# Designing a minibinder against a Kickxellaceae prefoldin

The starting design is a 63-residue minibinder with three strands and a helix, and the model finds no convincing way to seat it on its target, a prefoldin from Kickxellaceae. However plausible they look, the structures and binding effects below are all predictions, with no measurements behind them.

Target: MAEDSTMQQVYFRITQKIQDSQKQIGQIEAQIAGNDRESRLASLTRREIEGLDSSTPMYKSVGKMFVQAPRDALIDELDASIESAKTMTDALEKKHKFVKRELDEATGNLRDVIQSMKASAAASSSATA

Starting binder: SSRRRIVILILPEYEGRRGYFIVYFNKDGEVEVKALDGDPDEREEKLLKLAEEAAEALLKQLA

In silico complex, binder last:
Amino acid sequence: MAEDSTMQQVYFRITQKIQDSQKQIGQIEAQIAGNDRESRLASLTRREIEGLDSSTPMYKSVGKMFVQAPRDALIDELDASIESAKTMTDALEKKHKFVKRELDEATGNLRDVIQSMKASAAASSSATA
Amino acid sequence: SSRRRIVILILPEYEGRRGYFIVYFNKDGEVEVKALDGDPDEREEKLLKLAEEAAEALLKQLA
């Protein structure tokens, strides 16, 4: 019947939304975890070189080459990386909350559609009985 | 003889960041590698070997 076809289309759309939301949540959580790891490693690196004498010759890798750089320049690079990671994590946490709310909404909508499908099936059964 | 410490920062340059490696030149030209992110994988081990070779060359230049 036309109502059953429409309800199946709604069920399909809601199921797709749930799957998409779940995928996005997983991607966001992985990005936050990776970002936090990078920030932690940059902080540890900063602590290691901060304790060294400022006259210590220091080099950083560029491809397969090593380029001399002042300690304070390397510290500035690490500080920028830490700040960038913090800004990105804050943005990702906001997106995470938004997508979680969408998932909860879609989950509730699915429950309503399933109950409507059960009610329709029960009505058809009762009419034949 | 007393030698100054030289530090090489190995920064991940491609793919997902795996970690930071710091190569210290100990006195008498000995090299110590400090990893700040768990155990290195096969690619990272090759990069660390390049860093050890570069550290040895730098020590010869500074001697």

Each round makes substitutions in the parent sequence, the best binder so far, and is compared with it. Only a variant that ranks higher is carried forward.

## Round 1: Leu9Gln/Arg17Lys/Ala51Val

These substitutions fall in the binder's first strand, a loop and the helix, with no known contacts to lose. The variant ranks lower. It too lacks a reliable pose, so contacts cannot explain why.

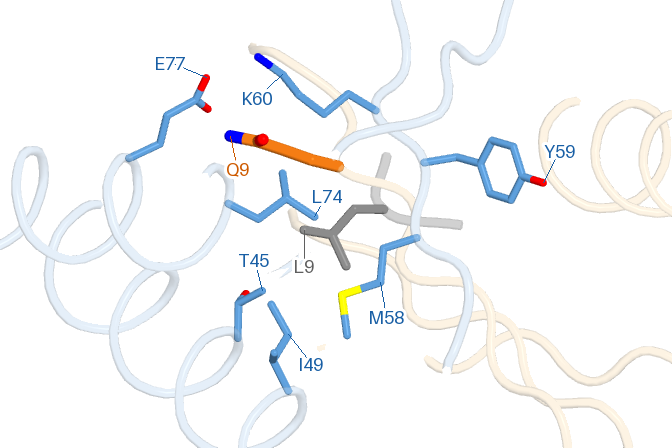
Leu9Gln near target Ile49, Met58 and Lys60, with the old side chain gray, the new one orange and target residues blue. The close-ups each come from a single predicted structure, whose polar contacts are dashed; the text goes by what most predictions agree on, which may be fewer bonds.

## Round 2: Tyr20Met/Ile22Tyr/Leu36Asp

Binder Tyr20 and Leu36 sit in loops and Ile22 in the second strand, all without established partners. The model finds this variant less likely to bind. Its placement remains uncertain, and no single substitution can be blamed.

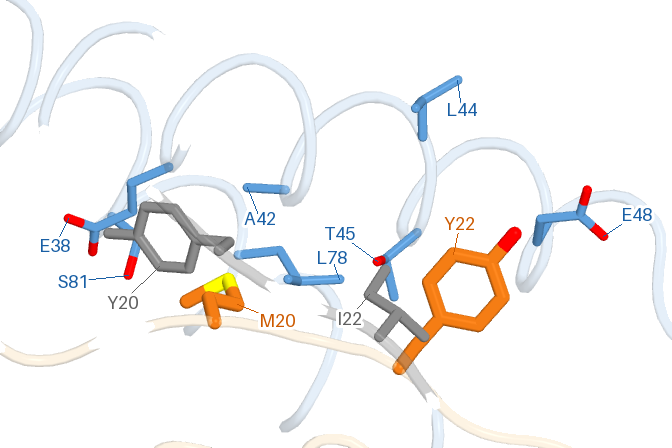
Tyr20Met/Ile22Tyr near target Glu38, Ala42, Thr45 and Glu48, with the old binder laid onto the new pose.

## Round 3: Arg18Asp

Arg18, in a binder loop, has no known partner either. Reversing its charge is predicted to boost binding greatly, and the variant becomes the parent sequence. A credible pose appears, with a backbone hydrogen bond between Asp18 and target Arg37. An acid plausibly suits that positive neighborhood better than another arginine.

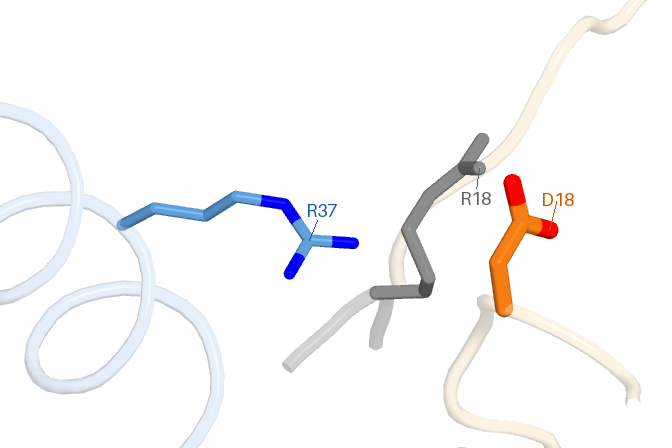
Arg18Asp beside target Arg37.

## Round 4: Ile10His/Leu36Lys/Ala57Phe

Binder Ile10, in the first strand, grazes target Ser61 and Phe66. Leu36 rests on target Thr45, and Ala57, in the helix, on target Phe66. The combination ranks far worse, and the pose dissolves. Polar replacements for two greasy residues could be responsible, as could crowding by Phe57.

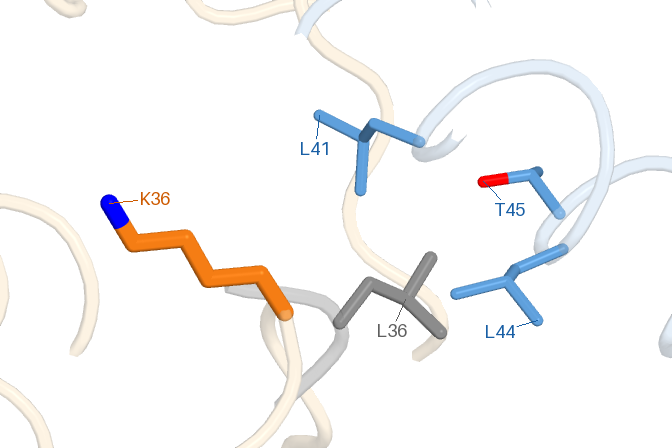
Leu36Lys near target Leu41, Leu44 and Thr45.

## Round 5: Ile6Leu/Asp37Arg/Leu58Arg

Binder Ile6, in the first strand, packs against target Pro57 and Tyr59, and Leu58, in the helix, against target Tyr59 and Phe66. The binder's loop residue Asp37 contacts target Leu41 and forms a salt bridge with target Arg37. Together the substitutions are predicted to be beneficial, giving a new parent sequence.

Leu6 keeps the Tyr59 contact, and Arg58 both packs and hydrogen-bonds there. Binder Arg37 forms a salt bridge with target Glu38 and a backbone hydrogen bond with target Arg37, despite their like charges. Elsewhere, binder Glu13, Tyr20 and Ile22 gain contacts, while Tyr14 and Tyr24 lose some. The benefit may come from this broader resettling.

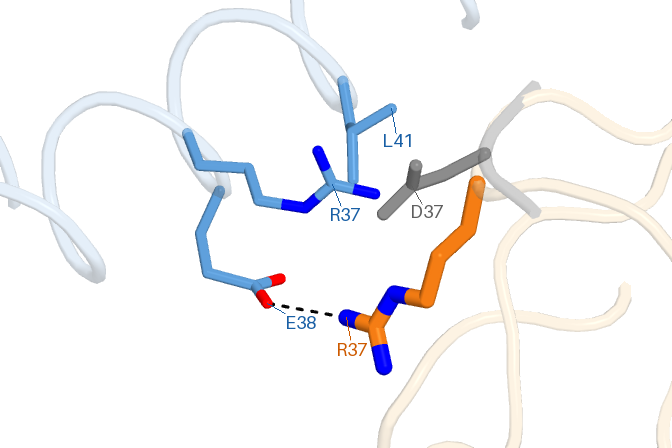
Binder Asp37Arg beside target Arg37, Glu38 and Leu41.

## Round 6: Asp18Arg

Binder Asp18 has no persistent target contact in the current parent sequence. Restoring the arginine is predicted to diminish binding, so aspartate stays. Arg18 only brushes target Glu38 and Leu41. Contacts explain little here, but the result agrees with round 3 and may reflect longer-range electrostatics or loop shape.

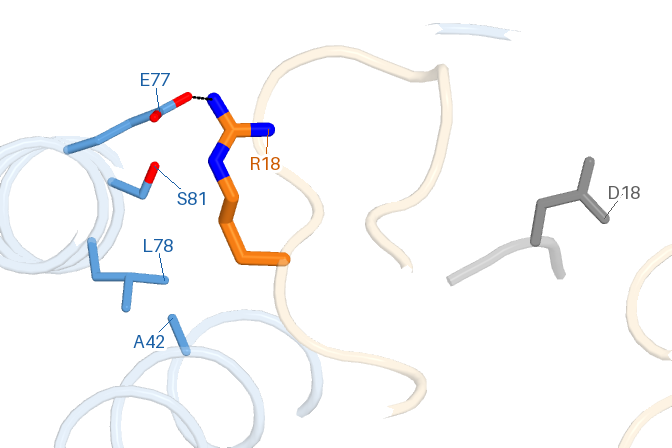
Asp18Arg near target Ala42, Glu77, Leu78 and Ser81, with the old binder laid onto the new pose.

## Round 7: Ile8Phe/Arg37Ser/Arg58Leu

Binder Ile8, in the first strand, lies against target Tyr59 and Phe66, while binder Arg37 and Arg58 hold the contacts gained in round 5. This variant ranks higher and takes over as the parent sequence.

Phe8 meets the same aromatic pair, Leu58 packs on Tyr59, and Ser37 just skims target Leu41. Binder Leu6 picks up target Pro57, while Leu50 and Ala54 leave target Phe66. The larger ring may cover the aromatic patch better, though its effect is not isolated. Evidently the design can do without both arginines.

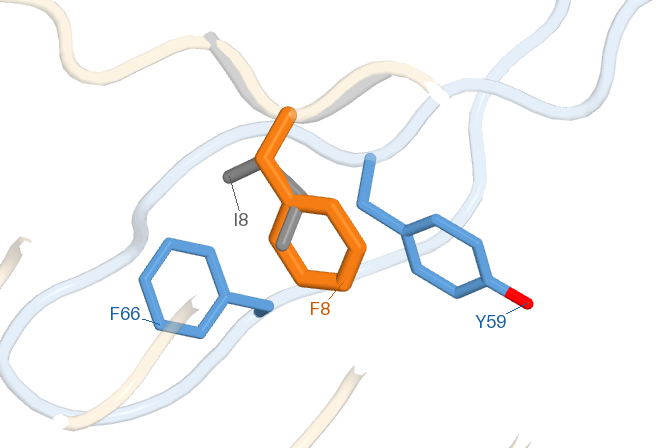
Ile8Phe against target Tyr59 and Phe66.

## Round 8: Arg4Met/Phe8Tyr/Pro12His

Binder Arg4, just before the first strand, leans on target Leu52. Phe8 covers the aromatic pair, and loop residue Pro12 lightly touches target Glu38. By the model, the variant is much less likely to bind, and it has no dependable pose. Burying a tyrosine hydroxyl could be costly, as could losing proline's rigidity.

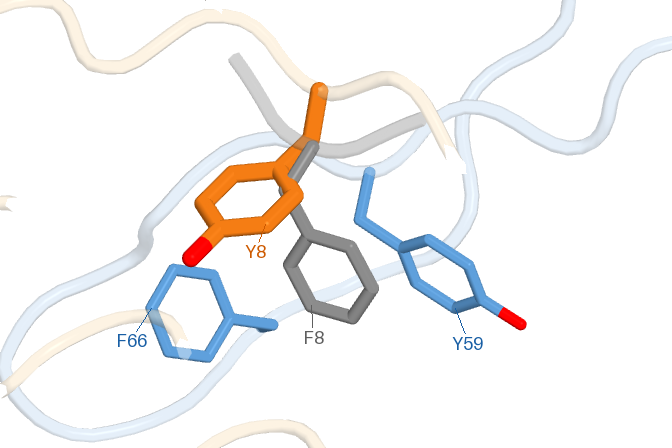
Phe8Tyr near target Tyr59 and Phe66.

## Round 9: Leu11Met/Glu13Gln/Leu36Val

Among these binder loop residues, Leu11 makes a backbone hydrogen bond with target Ser61, Glu13 hydrogen-bonds to the backbone of target Gly63, and Leu36 packs against target Leu44 and Thr45. The set is predicted to be strongly deleterious. No clear pose survives, perhaps because glutamine is a weaker hydrogen-bond acceptor and valine has less reach.

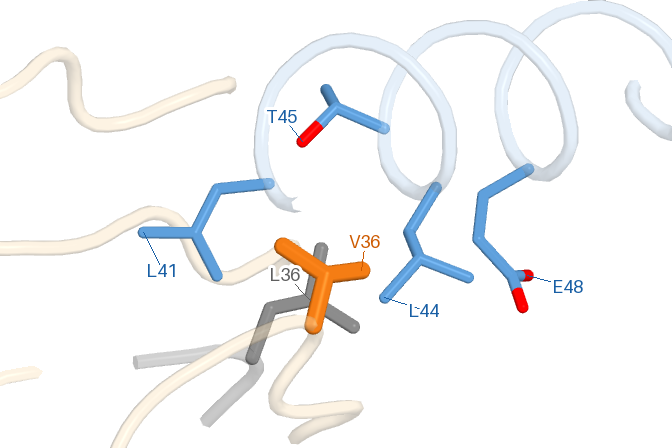
Leu36Val near target Leu41, Leu44, Thr45 and Glu48.

## Round 10: Arg5His/Leu6Ala/Leu36Arg

In the binder's first strand, Arg5 grazes target Thr56 and Pro57, and Leu6 covers Pro57 and Tyr59. Leu36 still lies on the target helix. The result ranks far lower, with no trustworthy placement. Removing two leucines probably costs hydrophobic packing on both sides of the interface.

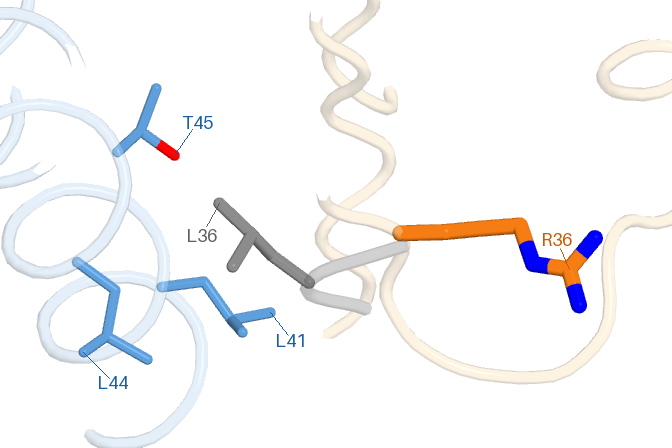
Leu36Arg near target Leu41, Leu44 and Thr45, with the variant laid onto the earlier design's pose.

## Round 11: Leu6Asp/Leu11Trp/Tyr24Arg

Binder Leu6 sits on target Pro57 and Tyr59, Leu11 bonds to target Ser61, and Tyr24, in the second strand, hydrogen-bonds to target Glu48. A steep loss of binding is predicted.

The binder shifts. Asp6 only brushes target Thr56 and Pro57, Trp11 packs on Ser61 without the hydrogen bond, and Arg24 finds no lasting partner. Binder Val7 loses its backbone bond to Pro57. New contacts elsewhere apparently cannot make up for the loosened strand pairing.

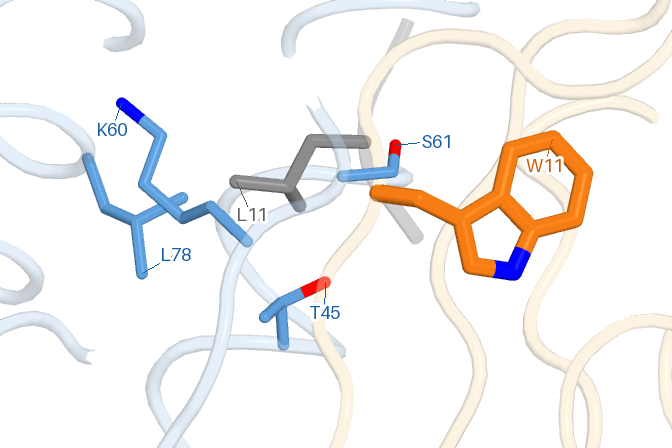
Leu11Trp near target Thr45, Lys60, Ser61 and Leu78.

## Round 12: Val7Ile/Leu36Ala/Leu58Ile

Binder Val7 packs against target Leu52 and Met58 and pairs its backbone with Pro57 and Tyr59. Leu36 contacts target Leu44 and Thr45, and Leu58 target Tyr59. The variant ranks much worse and cannot be placed reliably. Every replacement is nonpolar, which suggests that size and shape matter too.

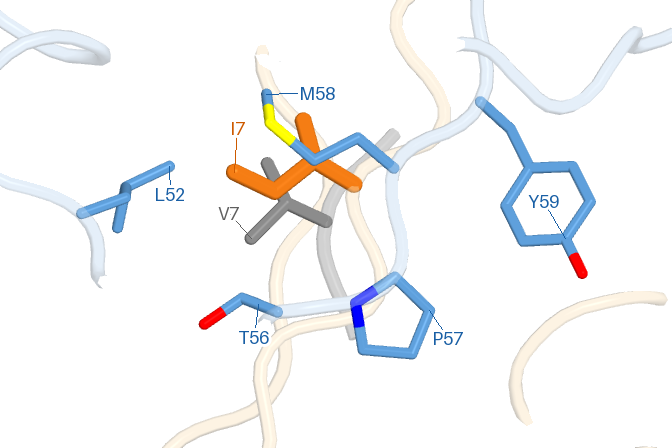
Val7Ile near target Leu52, Pro57, Met58 and Tyr59, with the variant laid onto the earlier design's pose.

## Round 13: Ser1Asn

The binder's N-terminal serine makes only glancing contact with target Gly51 and Asp53. Changing it is predicted to diminish binding sharply. Asn1 holds no stable contact, but so small a loss does not explain so large a drop.

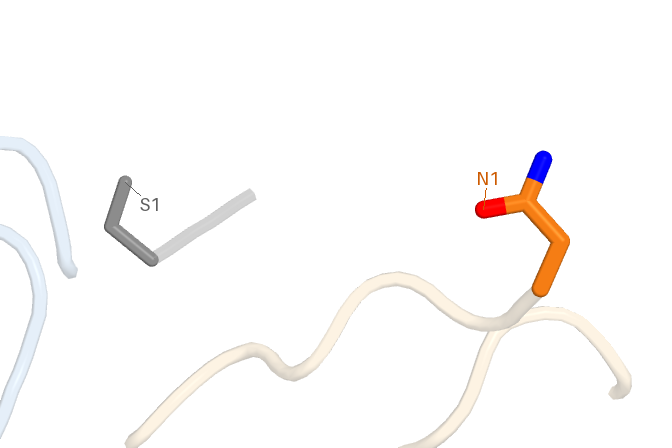
Ser1Asn, with the old binder laid onto the new pose and no target residue close enough to draw.

## Round 14: Leu6Phe/Val7Leu/Ile22Lys

Binder Leu6 and Val7 lie along target Pro57, Met58 and Tyr59, while Ile22 packs against target Thr45 and Glu48. The model rates this variant far less likely to bind, and the pose is lost. Larger side chains may crowd the paired strands, or lysine may replace isoleucine's packing poorly despite the nearby glutamate.

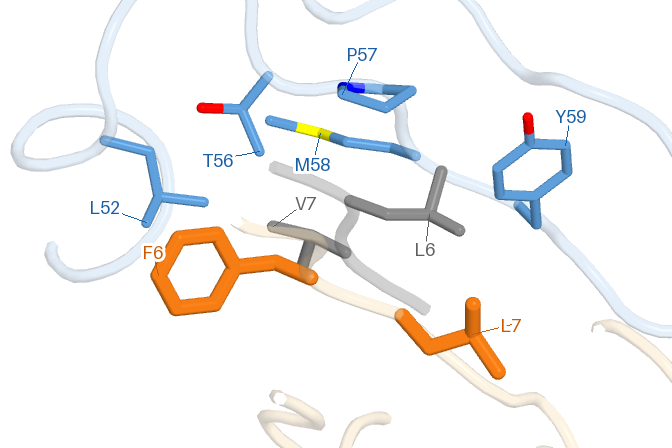
Leu6Phe/Val7Leu near target Leu52, Pro57, Met58 and Tyr59.

## Round 15: Ile10Val

Binder Ile10 rests on target Phe66, and valine is one carbon smaller. The substitution is predicted to be highly deleterious. Val10 still reaches Phe66, and binder Tyr24 gains target Leu52, but the hydrogen bonds from binder Glu13 to target Gly63 and binder Tyr20 to target Glu38 vanish. The extra carbon may help position the neighboring loop.

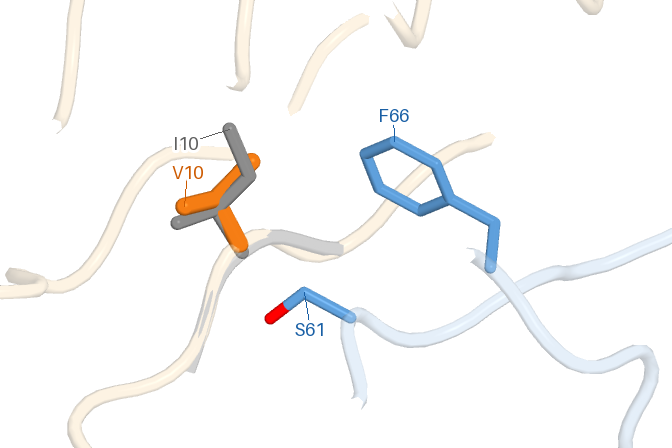
Ile10Val beside target Ser61 and Phe66.

## Round 16: Tyr20Arg

Binder Tyr20 hydrogen-bonds to target Glu38 and packs against Leu41 and Ala42. With arginine there, the design ranks far lower.

Arg20 packs on target Leu41 and Thr45 and hydrogen-bonds to both, through the backbone at Leu41, but misses Glu38. Binder Leu9, Ala54 and Leu58 gain contacts, while Arg4, Val7 and Leu9 lose their hold on target Leu52, Met58 and Ile49, respectively. The tyrosine probably keeps the first strand better seated.

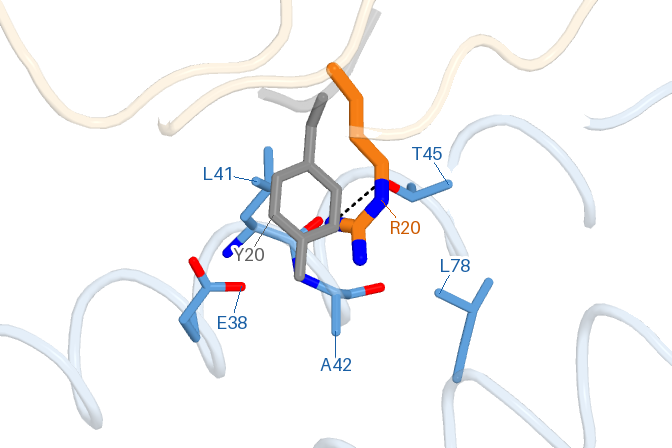
Tyr20Arg near target Glu38, Leu41, Ala42 and Thr45.

## The best design and what this target favors

The round 7 design is the best overall. It differs from the start by Ile6Leu/Ile8Phe/Arg18Asp/Asp37Ser, ranks far better and has a confidently predicted interface.

Final binder: SSRRRLVFLILPEYEGRDGYFIVYFNKDGEVEVKALSGDPDEREEKLLKLAEEAAEALLKQLA

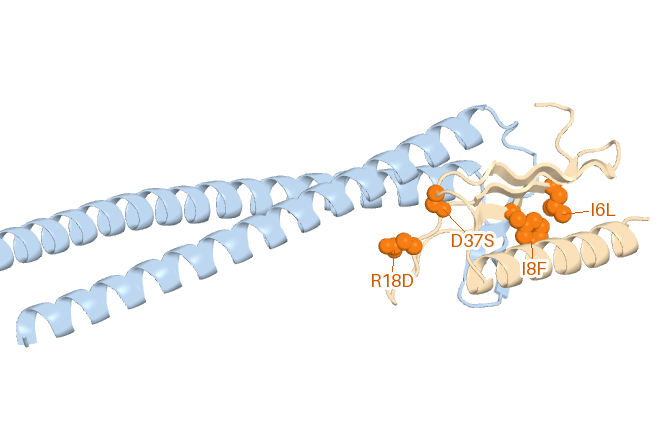
The whole final complex, with the target pale blue, the binder pale orange and side chains that differ from the start as orange spheres.

The predictions favor a binder strand paired with the target's, through backbone hydrogen bonds from Val7, Leu9 and Leu11 to target Pro57, Tyr59 and Ser61. Its side chains should be hydrophobic and closely fitted. On one face, Val7 meets target Leu52 and Met58, and Leu9 meets Ile49, Met58, Lys60 and Leu74. On the other, Leu6, Phe8 and Ile10 cover target Pro57, Tyr59 and Phe66, helped by Ala51 and Leu58 from the binder's helix.

Against the target helix, the model favors nonpolar packing from binder Ile22 and Leu36, bordered by polar contacts: Tyr20 to target Glu38, and Tyr24 and Lys34 to target Glu48. At the strand's end, binder Glu13 bonds to the backbone of target Gly63.

Single substitutions argue most directly against arginine at binder positions 18 and 20, valine at 10 and, for unclear reasons, asparagine at 1. Polar residues in the hydrophobic strand positions and replacements for Leu36 also look best avoided, although those were only tried alongside other changes.